# Reviewing a nanobody design against the cyclophilin domain of PPIL2

The starting design is a 116-residue nanobody that sits against the cyclophilin-type domain of human PPIL2, using all three CDR loops and part of its framework. None of these binders has been made or tested; their structures and binding effects are predictions.

Target sequence: KKGYVRLHTNKGDLNLELHCDLTPKTCENFIRLCKKHYYDGTIFHRSIRNFVIQGGDPTGTGTGGESYWGKPFKDEFRPNLSHTGRGILSMANSGPNSNRSQFFITFRSCAYLDKKHTIFGRVVGGFDVLTAMENVESDPKTDRPKEEIRIDATTV

Starting nanobody: EVQLVESGGGLVQPGRSLTLSCAASGFISDDYIIGWYRQAPGKQRELVAAILDKATGYADSVKGRFTISRDNAKNSIYLQMNSLRPEDTALYYCAAFRLAGGPPYWGQGTQVTVSS

The two are predicted to dock like this:
């Protein structure tokens, strides 16, 4: 069974399909954080052309964010899920079993991330918005978009 | 704080090979994504090759021609560039980061110019 979330960004809407059937704890974390408005007003603090766009940190620093439960949770790797293609939704982390709130969306295939980052969904609508996000130039020292890319709200 | 220093750039003719090196001032654990990026004049910086632990990935434009590798004993990362083309002309950077581990470490860049 799949879940669905819409990110309402200042660049437009991204429609996400979540793999609730394959990565249930990761999807629950994301959905519950959306329902408590955790991502409202957060930015995509890192964007790298031909790689990923990353967000989900309320501090905006890349070092913050917390899971719905207030503690890190386990990776949910699945052999049938790969970072192949554009629009793969996956968890950022700082090592094994360190998932909290930060996530990224691929701009292109990143299969080297397989078995290191939990894939929990994919973009199913708004690829024009994703392209608009990628086209925002980033600061070469920090990879922060020079024009803010922000989640205004989420719809579960 | 880890510092990254690129070397090995230069002027080469089309079809030739070049090896770039990225020396790290300290140990970079295997949960860091280490990549080679390039910025051609008038273009945005782009990822061309990446390694995480033992897994590698490449941009379509360089796949089959470039190889990234890592030597943990020397704290070094390499980019072997074969069959070079004029469009590979760019300033090449190495970088290391974790996706939730704070700001990346970036090198200063090394220039590669492919011209007749």
């Amino acid at each position: 069974k799949k879940g669905y979330v819409r990110l309402h960004t200042n660049k437009g809407d991204l429609n996400l399909e979540l793999h609730c059937d394959l990565t249930p704890k990761t999807c629950e974390n994301f959905i519950r954080l959306c329902k408590k408005h955790y991502y409202d007003g957060t930015i995509f603090h890192r964007s790298i052309r031909n790689f990923v766009i990353q967000g989900g940190d309320p501090t905006g620093t890349g070092t913050g964010g917390e899971s719905y439960w207030g503690k890190p949770f386990k990776d949910e790797f699945r052999p049938n899920l790969s970072h192949t293609g554009r629009g793969i939704l996956s968890m950022a982390n700082s090592g094994p079993n360190s998932n909290r709130s930060q996530f990224f969306i691929t701009f292109r295939s990143c299969a080297y991330l397989d078995k290191k980052h939990t894939i929990f969904g994919r973009v199913v609508g708004g690829f024009d918005v994703l392209t608009a996000m990628e086209n925002v130039e980033s600061d070469p020292k920090t990879d922060r978009p020079k024009e803010e890319i922000r989640i205004d709200a989420t719809t579960v | 704080e880890v510092q990254l220093v690129e070397s090995g750039g230069g002027l080469v003719q089309p079809g030739r090979s070049l090896t770039l090196s990225c020396a790290a001032s300290g140990f970079i654990s295997d949960d860091y994504i280490i990549g080679w990026y390039r910025q051609a004049p008038g273009k945005q910086r782009e990822l061309v090759a990446a390694i995480l632990d033992k897994a590698t990935g490449y941009a379509d434009s360089v796949k089959g021609r470039f190889t990234i590798s890592r030597d943990n004993a020397k704290n070094s990362i390499y980019l072997q560039m074969n069959s070079l083309r004029p469009e590979d002309t760019a300033l090449y950077y190495c970088a290391a980061f974790r996706l939730a581990g704070g700001p990346p470490y970036w090198g200063q860049g090394t220039q590669v110019t492919v011209s007749s």

Residues are numbered sequentially along each chain, not by an antibody scheme. CDR3 places Leu99 in a pocket formed by the target's Phe51, Gln54, Ala92, Phe104 and His117, while the loop's backbone hydrogen-bonds to target Arg46, Gln54 and Asn93. CDR2 covers target Tyr112, Leu113 and Lys116. In the framework, Tyr37 and Leu47 rest on target Ile48 and Phe51, and Arg45 forms a salt bridge with target Asp143.

## Ala55→Gly

Ala55→Gly, in CDR2, leaves predicted binding about the same. Without its methyl group the residue only grazes target Tyr112, but binder Leu52 now meets that ring, perhaps compensating. The starting design is retained.

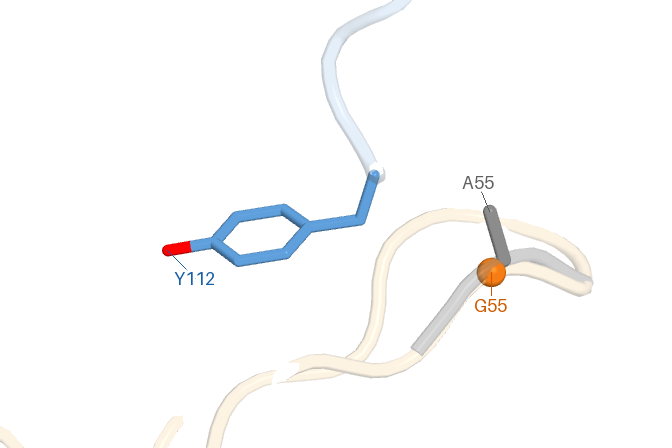
Ala55→Gly beside target Tyr112, with the old side chain in gray, the new residue in orange and the target in blue. Each close-up shows one of several predicted models, with close polar atoms joined by dashes; a bond that most other predictions lack is treated as absent in the text.

## Leu52→Ser

The CDR2 mutant Leu52→Ser is about as likely to bind, by the model, and is not kept. Leucine lies against target Leu113 and Lys116. Serine gives up Leu113 but touches Tyr112 and hydrogen-bonds to its backbone, apparently an even trade of hydrophobic for polar contact.

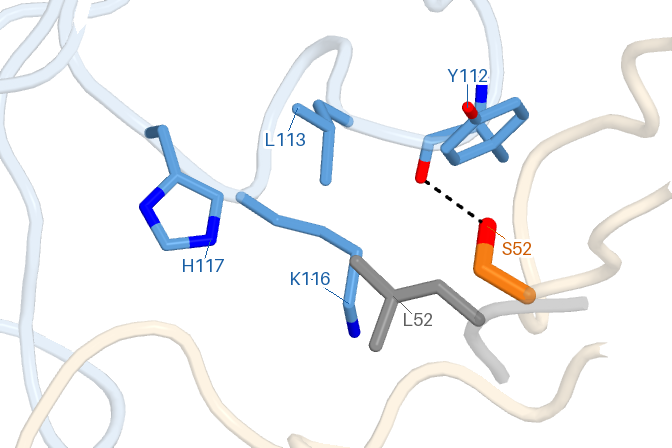
Leu52→Ser with target Tyr112, Leu113, Lys116 and His117.

## Gly102→Ser

Gly102→Ser, in CDR3, is predicted to strengthen binding slightly. Glycine's backbone hydrogen bond to target Arg46 disappears, and serine only brushes target Thr63. Neighbouring binder Gly101 gains a backbone hydrogen bond with target Gly62, so the benefit may come from how the loop settles. This becomes the best design so far.

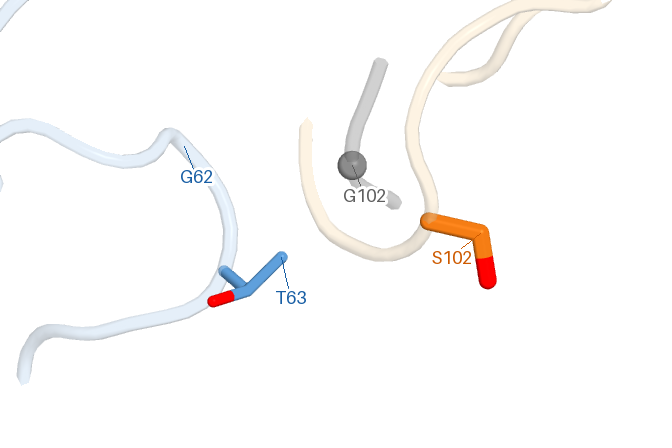
Gly102→Ser near target Gly62 and Thr63.

## Leu52→Phe

The predicted effect of Leu52→Phe is neutral. The larger side chain keeps target Leu113 and Lys116 and also reaches Tyr112 and His117, while binder Tyr58 loses its backbone hydrogen bond to target Arg108. Broader contact brings no net advantage, and leucine stays.

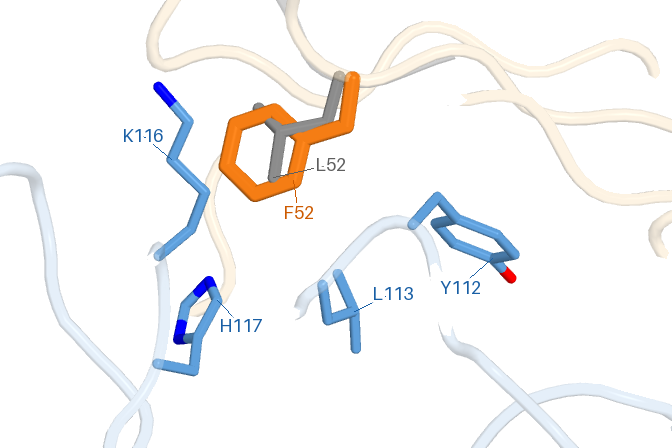
Leu52→Phe among target Tyr112, Leu113, Lys116 and His117.

## Gly57→Asp

Gly57→Asp, in CDR2, is expected to reduce affinity greatly and is discarded. Glycine scarcely reaches target Tyr112, whereas aspartate lies against it and forms a salt bridge with target Arg108. Elsewhere, however, binder Glu46 loses its hydrogen bond to target Asn50, and binder Asp53 its salt bridge to target Lys116. The loop may need glycine's small size or backbone freedom more than an extra charge pair.

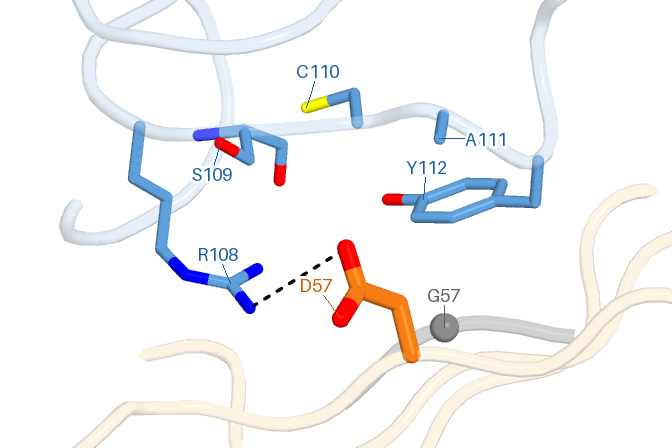
Gly57→Asp alongside the target stretch from Arg108 to Tyr112.

## Arg98→Tyr, Pro103→Asp and Pro104→Asp

Together, the CDR3 mutations Arg98→Tyr, Pro103→Asp and Pro104→Asp have a positive predicted effect. Tyr98 preserves the backbone hydrogen bond to target Arg46 and the contact with target Ser94. Position 103 has no lasting target contact before or after. Asp104 forms a salt bridge with Arg46, which proline hardly reaches, and binder Asp31 gains another with target Lys116. The charge pairing at Arg46 is a plausible cause, but this mutant cannot separate the mutations. All three are carried forward.

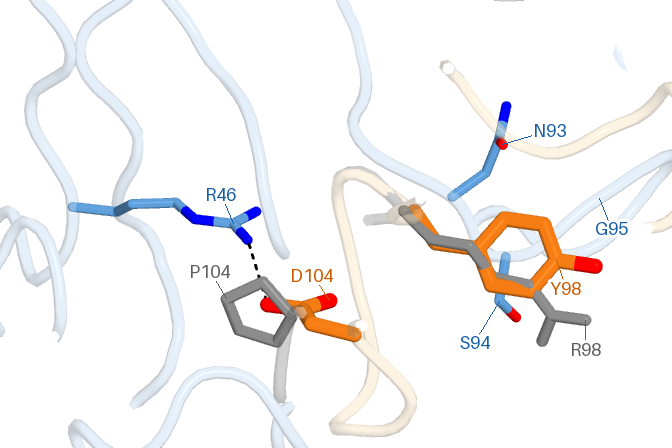
Arg98→Tyr and Pro104→Asp with target Arg46, Asn93, Ser94 and Gly95.

## Asp31→Leu

With Asp31→Leu in CDR1, the nanobody is less likely to bind, by the model. Leucine still rests on target Gly95 and Pro96 but cannot pair with Lys116, and the backbone bond from binder Gly101 to target Gly62 also goes. A hydrophobic side chain may be poorly suited to a spot beside a lysine. Aspartate stays.

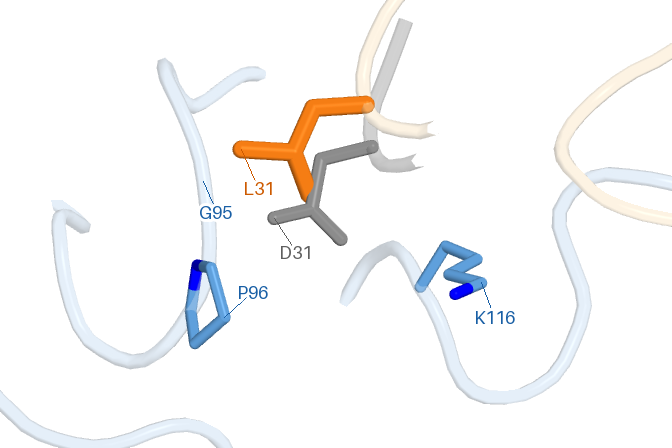
Asp31→Leu beside target Gly95, Pro96 and Lys116.

## Asp53→Gly

Expected affinity hardly moves with Asp53→Gly in CDR2, and the mutation is not adopted. Glycine loses both the contact and the salt bridge with target Lys116. That pairing seems dispensable, possibly because binder Asp31 also engages the lysine.

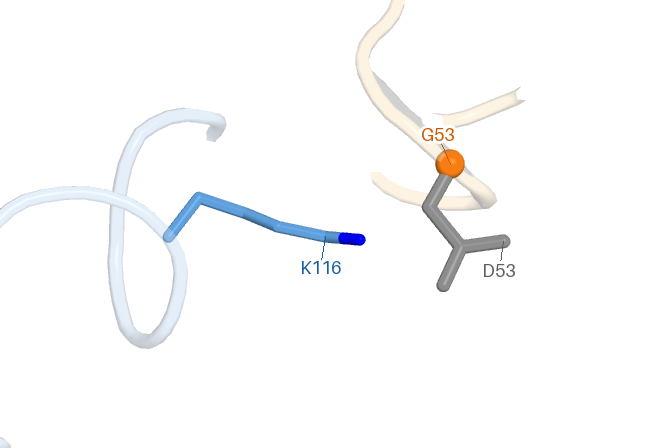
Asp53→Gly next to target Lys116.

## Tyr98→Arg

The reversion Tyr98→Arg is predicted neither to strengthen nor to weaken binding, so tyrosine remains. Both residues touch target Ser94 and bond to Arg46 through their backbone. Arginine adds a hydrogen bond to the Ser94 backbone, while binder Asp31 loses its salt bridge. The triple mutant's gain therefore probably comes from position 103, 104 or both.

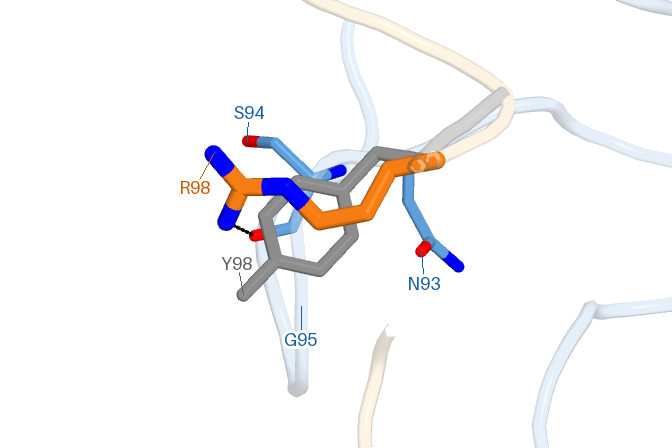
Tyr98→Arg against target Asn93, Ser94 and Gly95.

## Ile34→Val, Leu52→Ile and Ala55→Ser

Combining Ile34→Val, Leu52→Ile and Ala55→Ser has no appreciable predicted effect. Position 34, in CDR1, makes no consistent target contact either way. Ile52 keeps target Tyr112 and Lys116 but loses Leu113, and Ser55 meets Tyr112 as alanine does. These conservative changes appear tolerated, but none is kept.

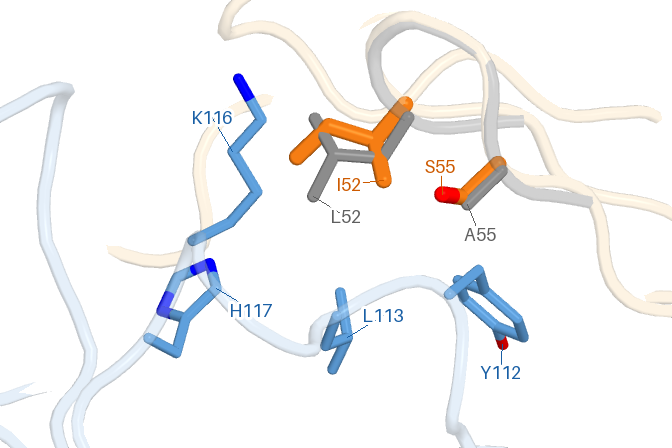
Leu52→Ile and Ala55→Ser with target Tyr112, Leu113, Lys116 and His117.

## Ala55→Gly with the altered CDR3

Applied to the best design so far, Ala55→Gly again leaves expected affinity level. Contact with target Tyr112 fades, while binder Ala100 gains a backbone hydrogen bond with target Ser94. The methyl group seems to matter little in either background, and alanine stays.

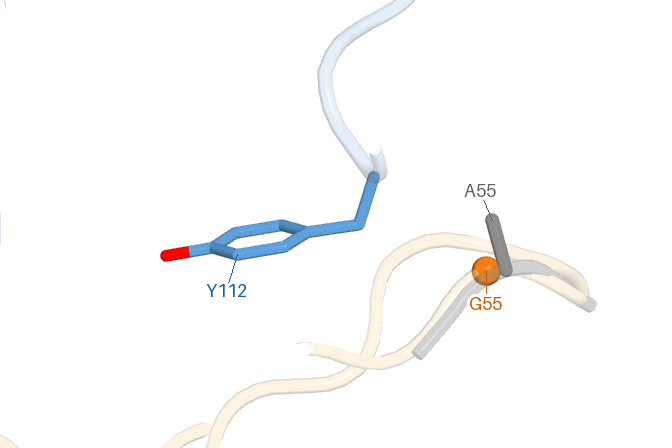
Ala55→Gly next to target Tyr112.

## Tyr32→Arg

Tyr32→Arg, in CDR1, is expected to enhance affinity and joins the best design so far. Neither side chain touches the target consistently, and no contacts change elsewhere, so the contacts do not explain the gain.

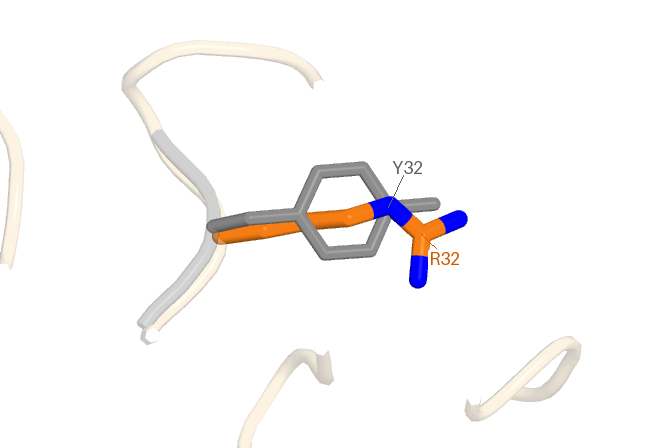
Tyr32→Arg, with no target residue near enough to show.

## Tyr58→Trp

By the model, the CDR2 mutant Tyr58→Trp is no more or less likely to bind. Either residue hydrogen-bonds to target Arg108 through its backbone, which may be why ring size matters little. Tyrosine is retained.

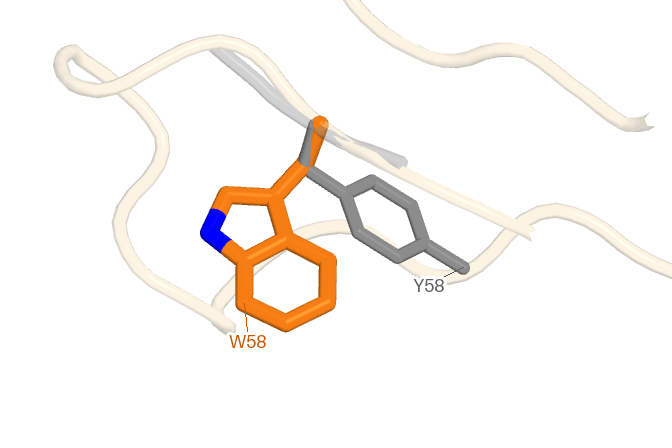
Tyr58→Trp, with no target residue close enough to draw.

## Asp31→Trp, Gly57→Ile and Ser102→Tyr

The combination of Asp31→Trp, Gly57→Ile and Ser102→Tyr is predicted to weaken binding severely and is dropped. The mutant cannot be placed reliably on the target, so its contacts are unknown. It removes the charge that pairs with target Lys116 and adds bulk where small residues skim target Tyr112 and Thr63. Crowding is plausible and would fit Gly57→Asp, but no single mutation can be blamed.

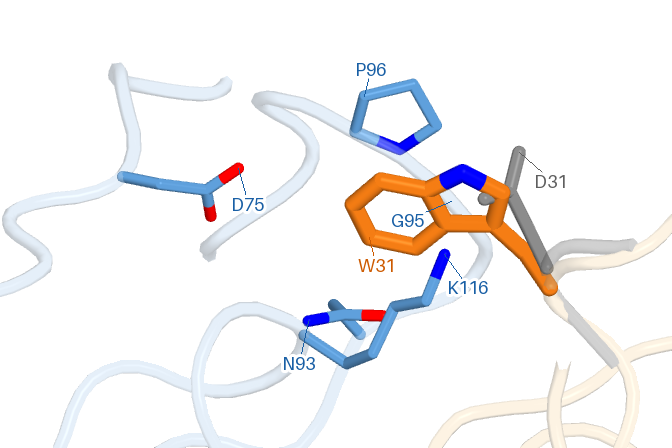
Asp31→Trp with target Asp75, Asn93, Gly95, Pro96 and Lys116.

## Tyr98→Arg in the presence of Arg32

With binder Arg32 in place, the predicted effect of Tyr98→Arg is again neutral, and tyrosine stays. The backbone bond to target Arg46 and the contact with Ser94 persist. Binder Asp31 loses its contacts with target Gly95, Pro96 and Lys116 at no evident cost, suggesting that a lost salt bridge alone does not explain Asp31→Leu.

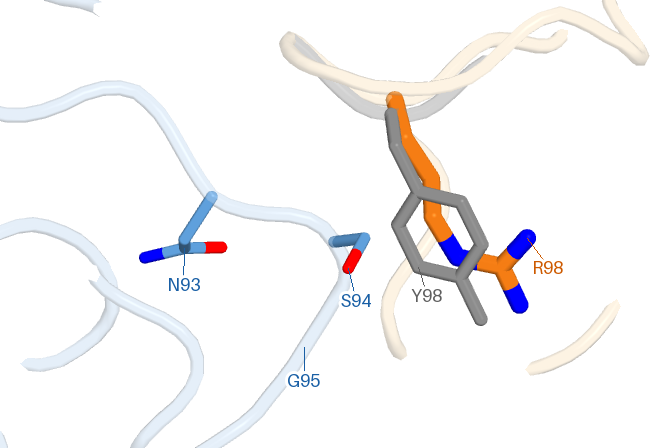
Tyr98→Arg beside target Asn93, Ser94 and Gly95.

## The best design overall

The best design carries Tyr32→Arg, Arg98→Tyr, Gly102→Ser, Pro103→Asp and Pro104→Asp. By the model, it is far more likely to bind than the starting design, and its interface is predicted with confidence.

Final nanobody: EVQLVESGGGLVQPGRSLTLSCAASGFISDDRIIGWYRQAPGKQRELVAAILDKATGYADSVKGRFTISRDNAKNSIYLQMNSLRPEDTALYYCAAFYLAGSDDYWGQGTQVTVSS

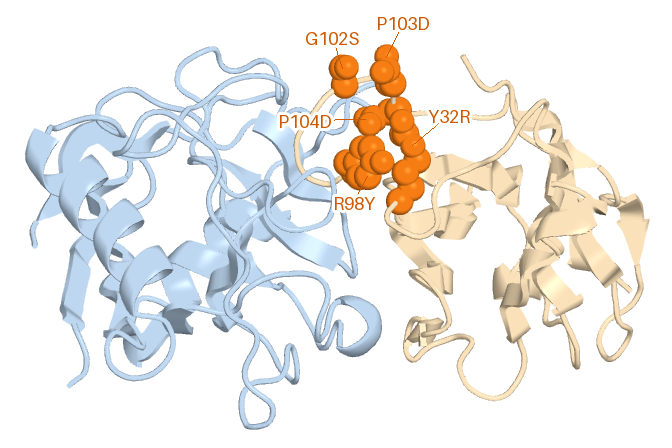
The final complex, with the target pale blue, the nanobody pale orange and the side chains that differ from the start as orange spheres.

## What this target wants from a binder

The predictions favor a hydrophobic centre: binder Leu99 in the pocket, Leu47 and Phe97 on target Phe51, Tyr37 on target Ile48, and Ile33 on target Leu113. CDR3 backbone hydrogen bonds and polar contacts from framework Arg45 and Glu46 surround it. These side chains are never varied, so their importance is inferred from the structures.

Around that centre, the predictions favor aspartates at binder positions 103 and 104, the latter pairing with target Arg46, and aspartate over leucine at 31, near target Lys116. They also favor arginine at 32, for unclear reasons, and slightly prefer serine to glycine at 102. Binder positions 52, 53, 55, 58 and 98 tolerate the alternatives tried. The predictions argue against replacing binder Gly57, even to gain a salt bridge, and against adding bulk at 31, 57 and 102 together.